Binder recognition of a DHHA1 domain protein from Faecalibacterium duncaniae

Target sequence: MEASFVAVQVGSGVNISARSLGAVNVQVIMESLGGGGHQTMAAAQLKHITPEAARARIQTAIDQYRESQKKPLSKNEPESRKKEKQG

Starting binder, a 93-residue miniprotein: QRRRRAFEIDYLRALRDAFEQALRQARPDDDDDDRASFRYAIRRALRLIDRVLAAADDDDDDDDDADLRAALSALAALLSSRYFFTIRRVRLQ

Folding the sequences together gives this model.
């Protein structure tokens, strides 16, 4: 399943636009970056961020989405996220 | 074939969204050469994307693949510039 994320540096920040053909819910991914939209079309803005940090934020959001979309074959992810909240 | 073209067109739409957003949020500092060049490069890219998307509306296989490849090549050249940072294509497999 494929989605496109396009990031453009604007001033001291980064604008992100995301689209998918439907199988990837880009709304969830962009909401984790502070943006929003719809399942096939969403966007986010990262303010006052370096290009390297913005890339890392985007990659982390995508990786988290991938983990959340895995079938529960291993079941070793959901609960650990809640514990990290303590730190 | 047809699915690959659909994905590439959707990528162009994502690129258009990002570029339009960037123009809306560009600083109103028109005397800055970097910002004027940035806005100019984005407007050039938007014109290319609009041409390709208009041709794709026919859903005709005449020269649409050649036009799509030409637009993607021109965009790759623009995306090599210092104005753009991250393009990401995500596969979940």
């Amino acid at each position: 399943m494929e989605a496109s994320f396009v990031a453009v540096q604007v001033g001291s920040g980064v604008n992100i636009s995301a689209r998918s053909l439907g199988a990837v819910n880009v709304q969830v991914i962009m909401e984790s970056l502070g943006g929003g939209g719809h399942q096939t079309m969403a966007a986010a803005q990262l303010k006052h961020i370096t290009p390297e940090a913005a890339r890392a934020r985007i990659q982390t959001a995508i990786d988290q989405y991938r983990e959340s979309q895995k079938k529960p074959l291993s079941k070793n992810e959901p609960e650990s996220r809640k514990k990290e909240k303590q730190g | 074939q047809r699915r690959r073209r659909a994905f590439e067109i959707d990528y162009l739409r994502a690129l258009r969204d990002a570029f339009e957003q960037a123009l809306r949020q560009a600083r109103p500092d028109d005397d800055d050469d970097d910002r004027a060049s940035f806005r100019y490069a984005i407007r050039r890219a938007l014109r290319l994307i609009d041409r390709v998307l208009a041709a794709a509306d026919d859903d005709d296989d005449d020269d649409d693949d050649a036009d799509l490849r030409a637009a993607l090549s021109a965009l790759a050249a623009l995306l090599s510039s210092r104005y753009f940072f991250t393009i990401r294509r995500v596969r979940l497999q």

The site centers on a target strand running from E2 to V10. The binder's first helix lies across target S4, V6, V8 and nearby R19, while its C-terminal strand and tail reach a helical flank that includes target P51, A54, R55, I62 and R66. Nothing here has been assayed: all structures and effects on binding are model predictions. Each trial makes replacements in the binder and is compared with the baseline, the best design up to that point.

Trial 1. F7N+Q25T+F85R is disfavored by the calculation. The variant has no reliable pose, so only the old contacts can guide an explanation. Binder F7 lies against target E2, A3 and L21, Q25 hydrogen-bonds to target N15 and Q45, and F85 rests on target P51, A54 and R55. Two aromatic rings give way to polar groups, and threonine may be too short for the glutamine's partners.

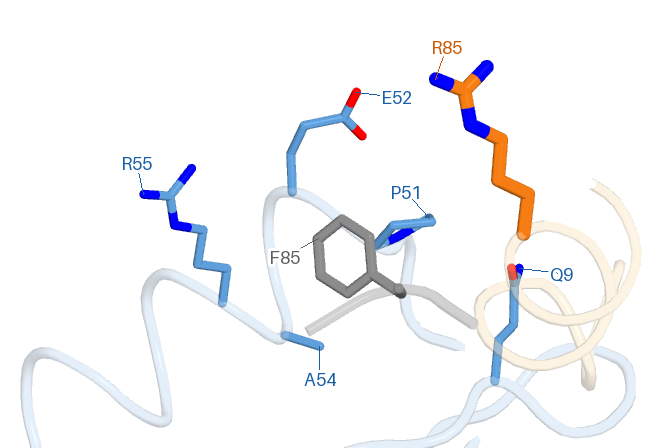
F85R near target P51, A54 and R55, overlaid on the baseline pose, with the old side chain gray, the new one orange and target residues blue. Each close-up shows one of several predicted models, with close polar atoms joined by dashes; only those that persist from model to model count as bonds in the text.

Trial 2. The calculation disfavors F85M+R91D+L92E. No dependable placement emerges. In the baseline's tail, R91 forms a salt bridge with target E2, and L92 nestles among target M1, V24, Y65 and R66. Aspartate could repel E2, and glutamate puts a charge on a largely nonpolar patch. Methionine keeps position 85 hydrophobic, but its own effect cannot be separated.

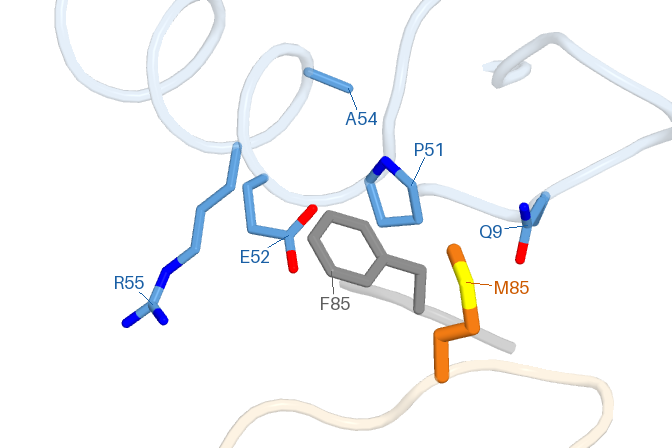
F85M near target P51, A54 and R55, overlaid on the baseline pose.

Trial 3. Y11A+A22V+R89K is disfavored by the calculation, and the binder's position is uncertain. Alanine removes the ring with which Y11 covers target S4 and V6. Valine adds a branch where A22 meets target V8, and it suits helices less well. R89 only grazes target E2 and A3, making the conservative lysine a less obvious cause.

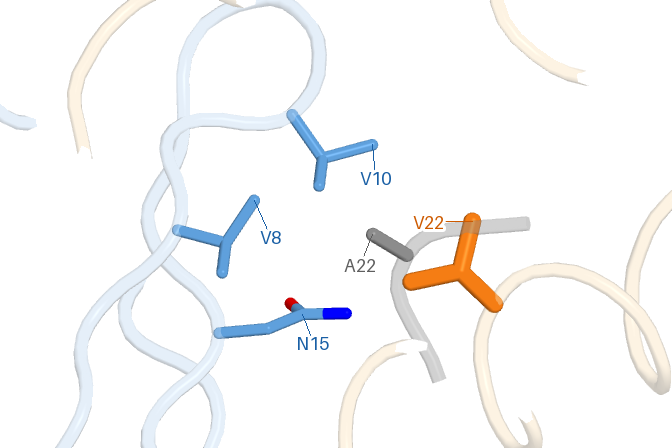
A22V with target V8, V10 and N15.

Trial 4. The calculation disfavors the tail variant L92A+Q93W, which it cannot place with confidence. Alanine could keep the backbone hydrogen bond from position 92 to target M1, but not the leucine's reach toward V24 and Y65. Binder Q93 has no persistent partner, and there is no sign that tryptophan finds one.

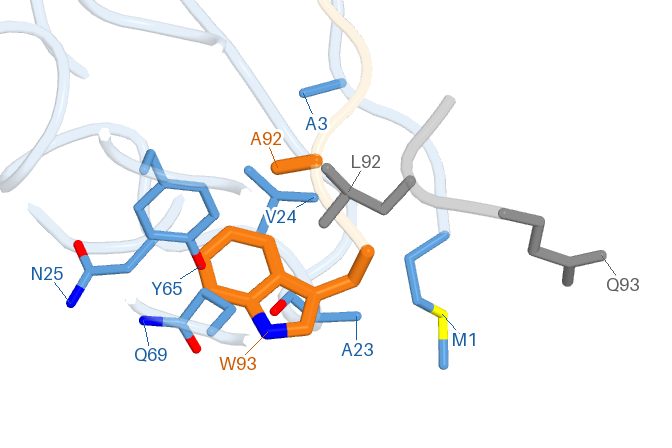
L92A+Q93W near target M1, V24, Y65 and Q69, overlaid on the baseline pose.

Trial 5. D10V+T86V+V90P is disfavored by the calculation. The pose is again unresolved. Valine at 10 gives up a salt bridge to target R19, while T86 has only glancing contacts to lose. Binder V90 pairs its backbone with target A3 and lies against F5 and I62. Proline, having no amide hydrogen, may disturb that pairing, though the three effects are confounded.

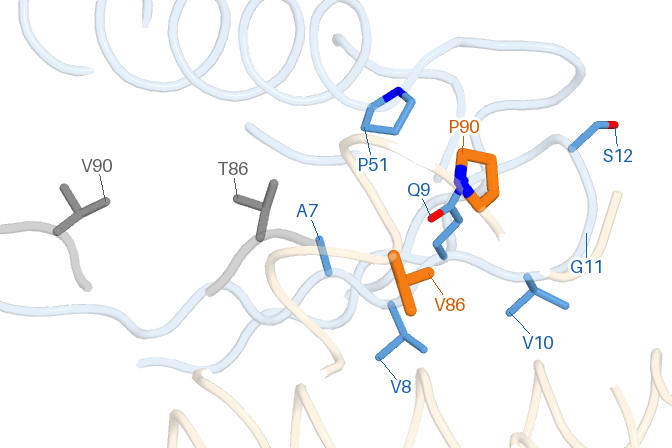
V90P+T86V overlaid on the baseline pose, with target A7 through S12 and P51.

Trial 6. The calculation disfavors R13A+A22K+R91K and yields no trustworthy complex. Alanine removes the side chain that binder R13 lays against target R19, and lysine at 91 keeps the charge that pairs with target E2. K22 brings a long, charged group to target V8. Both enlargements of A22 occur in disfavored variants, which suggests limited room without proving it.

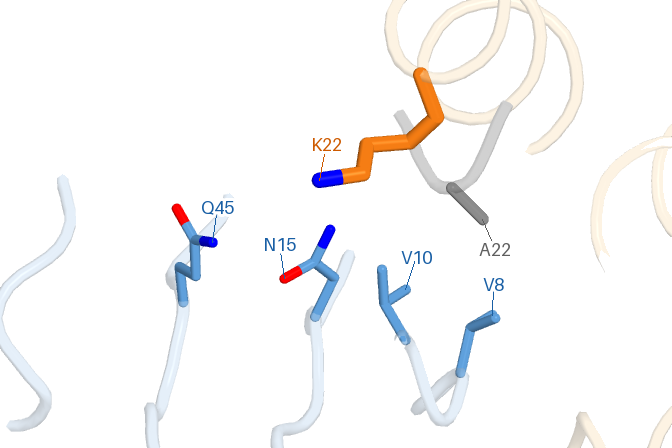
A22K with target V8, V10, N15 and Q45.

Trial 7. Y83R+R89V+V90P is strongly favored by the calculation and becomes the baseline. Where R89 only brushed the target, V89 forms backbone hydrogen bonds with target E2 and A3 and sits against F5 and I62, largely taking over the role of V90. P90 now rests on target M1, with a backbone hydrogen bond to R66. Further up the chain, R83 hydrogen-bonds to target Q9 both backbone to backbone and through a side chain, whereas Y83 hardly engaged it.

The strand appears to shift register by one residue, with valine, a good strand former, facing the hydrophobic patch. That could explain why V90P is accommodated here but perhaps not in trial 5, where position 89 is still arginine. Elsewhere, binder R3 gains a salt bridge to target E2 and Q25 reaches target V10, while D10 loses its salt bridge to target R19. The credit belongs to the three replacements jointly.

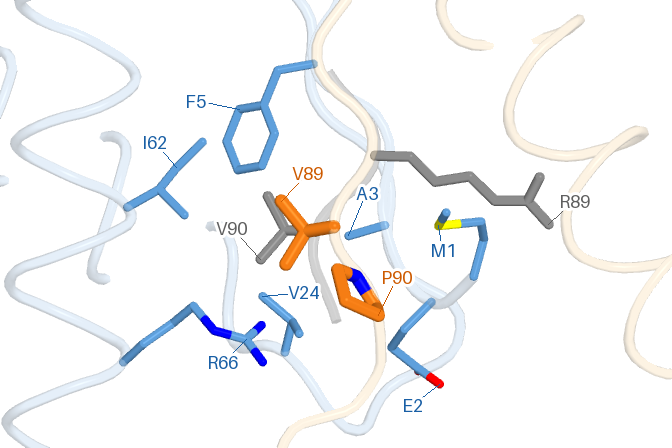
V90P+R89V with target M1, E2, A3, F5, I62 and R66, the earlier binder overlaid on the variant's pose.

Trial 8. A14M+L92Y is strongly disfavored by the calculation. M14 spreads beyond the alanine's contacts with target V6 and R19 to reach S4, F5 and A18. Y92, however, barely meets target R66, whereas the leucine lay against both R66 and Q69. Binder R3 loses its salt bridge, and D10 leaves target R19. The methionine may wedge the helix out of position, or the tyrosine may fit poorly; a wider footprint need not be a better fit.

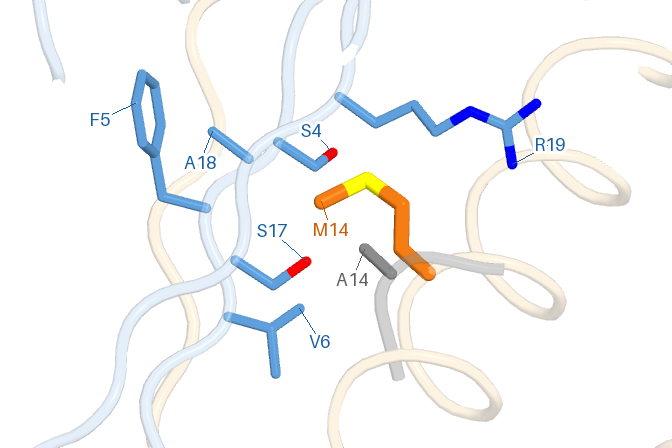
A14M with target S4, F5, V6, A18 and R19.

Trial 9. The calculation strongly disfavors F38V+R82K+R83Q, leaving the binding mode undefined. Valine shortens the side chain that reaches target V8 from the binder's second helix. Lysine could in principle keep the salt bridge from R82 to target E52, and glutamine could still hydrogen-bond to target Q9, but both change the geometry. Loss of the F38 ring is a plausible contributor.

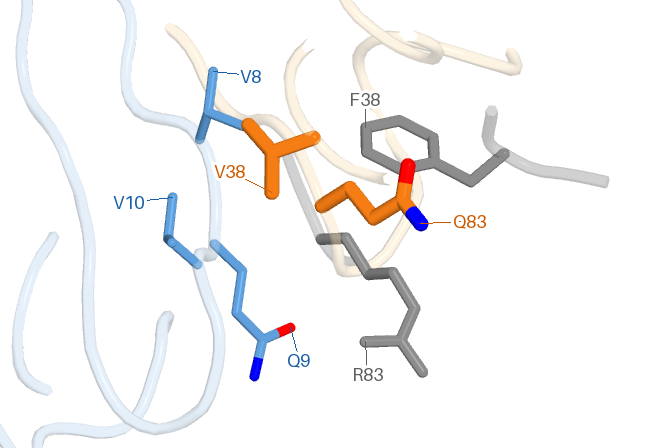
R83Q+F38V with target V8, Q9 and V10.

Trial 10. A6V+R91E is strongly disfavored by the calculation, and no firm pose results. The old contacts are modest and explain little: binder A6 skims target L21, and R91 leans on target A23. As in trial 2, an acid at 91 may be unwelcome near target E2, although valine could also unsettle the first helix.

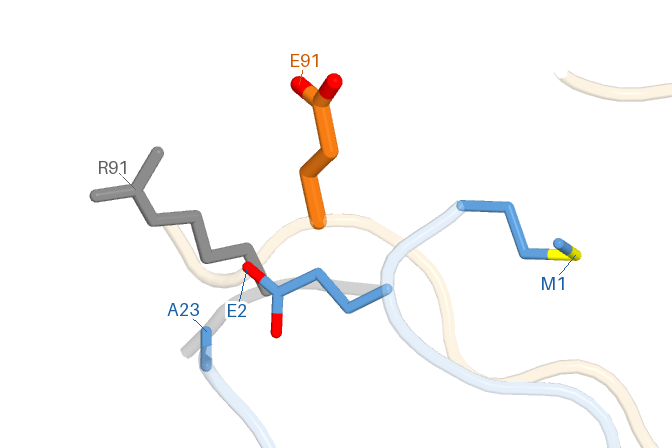
R91E with target M1, E2 and A23.

Trial 11. The calculation strongly disfavors F19Y+F85N+P90D. The variant lacks a credible placement. Baseline F85 pairs its backbone with target A7 and fills a site lined by A7, P51, A54, R55 and I58, which a small, polar asparagine is unlikely to fill. The other replacements also add polarity at nonpolar contacts: a hydroxyl near target V8 and a carboxylate near target M1.

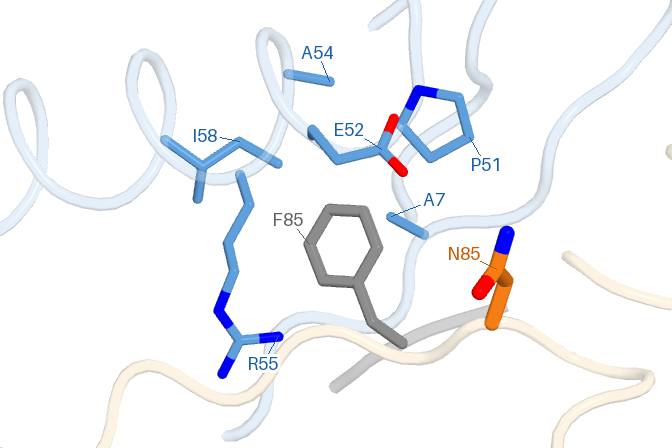
F85N near target A7, P51, A54, R55 and I58, overlaid on the baseline pose.

Trial 12. A6K+R83P is strongly disfavored by the calculation. K6 finds no lasting partner. P83 touches target V8 and keeps a backbone hydrogen bond to Q9, but loses the arginine's additional bond to that residue. Binder F7 also moves from target M1 and E2 toward R19, S20 and L21, and R3 loses its salt bridge. Weaker anchoring at Q9 and a displaced helix may both contribute.

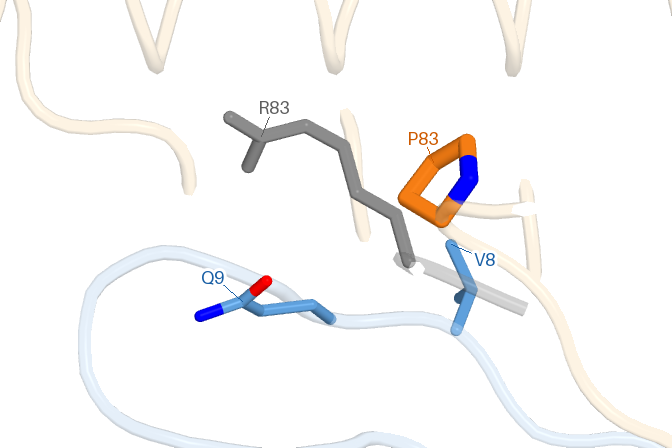
R83P with target V8 and Q9.

Trial 13. A14S+F19V is strongly disfavored by the calculation. S14 stays against target R19 but no longer meets V6, and V19 fails to maintain the phenylalanine's contact with target V8. Binder Y11 also leaves target V6, and the R3 salt bridge disappears. Thinner hydrophobic cover over the two target valines is a reasonable explanation.

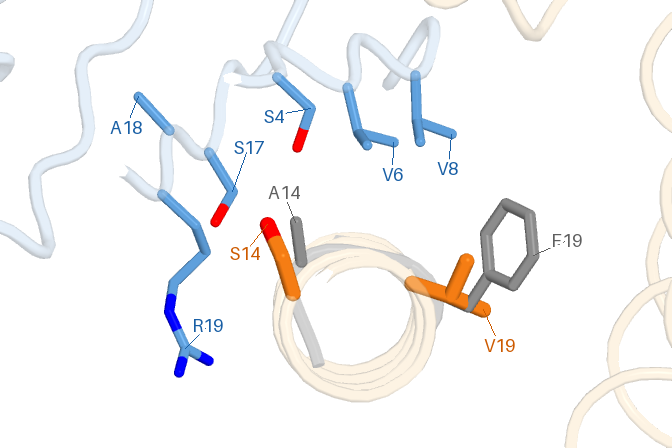
A14S+F19V with target S4, V6, V8 and R19.

Trial 14. The calculation favors L15F+F84M, which is carried forward as the baseline. F15 keeps the leucine's contact with target V6, while M84 retains V8 but gives up V6. A larger ring on the helix and a flexible side chain on the strand may share this nonpolar surface better. Binder A18 gains a backbone hydrogen bond to target S17. The R3 salt bridge is lost, as are the contacts of Y11 with target V6 and Q25 with target V10, so none of these appears essential.

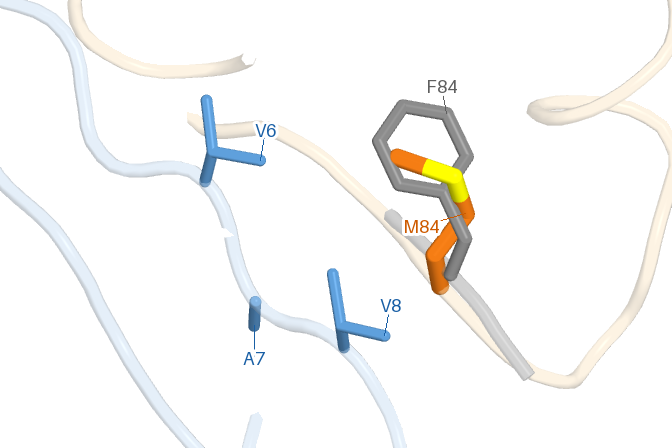
F84M with target V6, A7 and V8.

Trial 15. F7Y+Y11E+R13Q is disfavored by the calculation. Q13 exchanges a close approach of like charges for a hydrogen bond to target R19, and binder Q21 gains one to target S17. Yet Y7 holds none of the contacts F7 made with target M1 through S4, and E11 only skims M1 and S4. The lost aromatic packing seems to outweigh the polar gains.

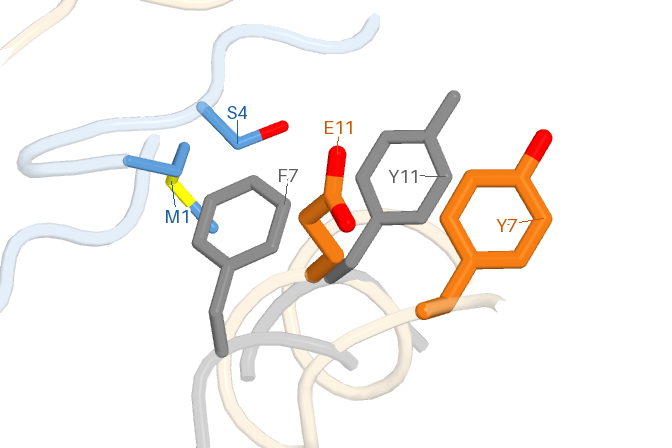
F7Y+Y11E with target M1 and S4, the earlier binder overlaid on the variant's pose.

Trial 16. The calculation strongly disfavors F38H+T86V. The more polar H38 keeps only a faint contact with target V8. V86 likewise loosens the threonine's contact with target V6, despite being more hydrophobic, and binder F7 withdraws from target E2, A3 and S4. This agrees with a preference for phenylalanine at 38, suggested in trial 9, and for threonine at 86, suggested in trial 5, though neither is tested alone.

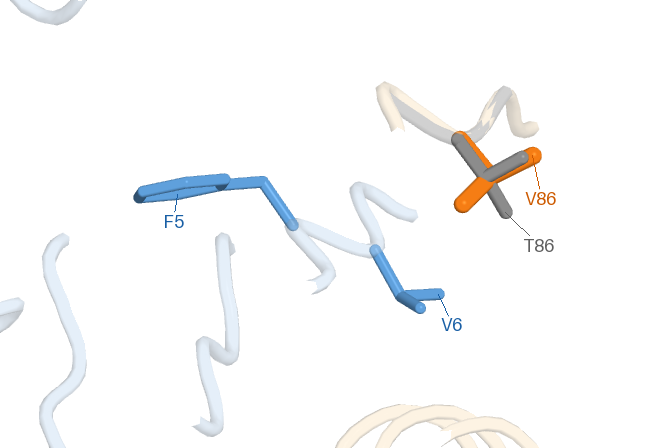
T86V with target F5 and V6.

The best design overall comes from trial 14 and carries L15F+Y83R+F84M+R89V+V90P. The calculation strongly favors it over the start and models its interface with confidence.

Final sequence: QRRRRAFEIDYLRAFRDAFEQALRQARPDDDDDDRASFRYAIRRALRLIDRVLAAADDDDDDDDDADLRAALSALAALLSSRRMFTIRVPRLQ

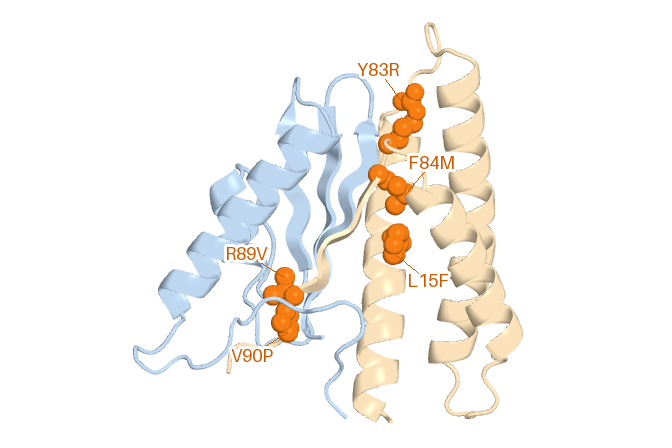
The final complex, with the target pale blue, the binder pale orange and side chains that differ from the start shown as orange spheres.

For this target, the predictions favor a binder strand paired along the target's own, with backbone hydrogen bonds from R83 to target Q9, F85 to A7, I87 to F5, and V89 to E2 and A3. Positions 85, 87 and 89 suit hydrophobic side chains facing the patch formed by target F5, A54, I58 and I62. Arginine at 83 offers a further hydrogen bond, and proline fits at 90 when valine precedes it. Leucine at 92 holds the tail against target R66 and Q69.

The predictions also favor nonpolar cover for target V6 and V8, supplied by binder F15, F19, F38 and M84, with small alanines at 14, 18 and 22 and threonine at 86. Binder F7 and Y11 cover the start of the target strand, and D17 supplies a counter-charge to target R19. The changes to avoid are smaller or more polar residues at 7, 11, 19, 38 and 85, bulk at 14 and 22, and acids at 90 through 92. Because every trial combines replacements, each single-position preference remains an inference.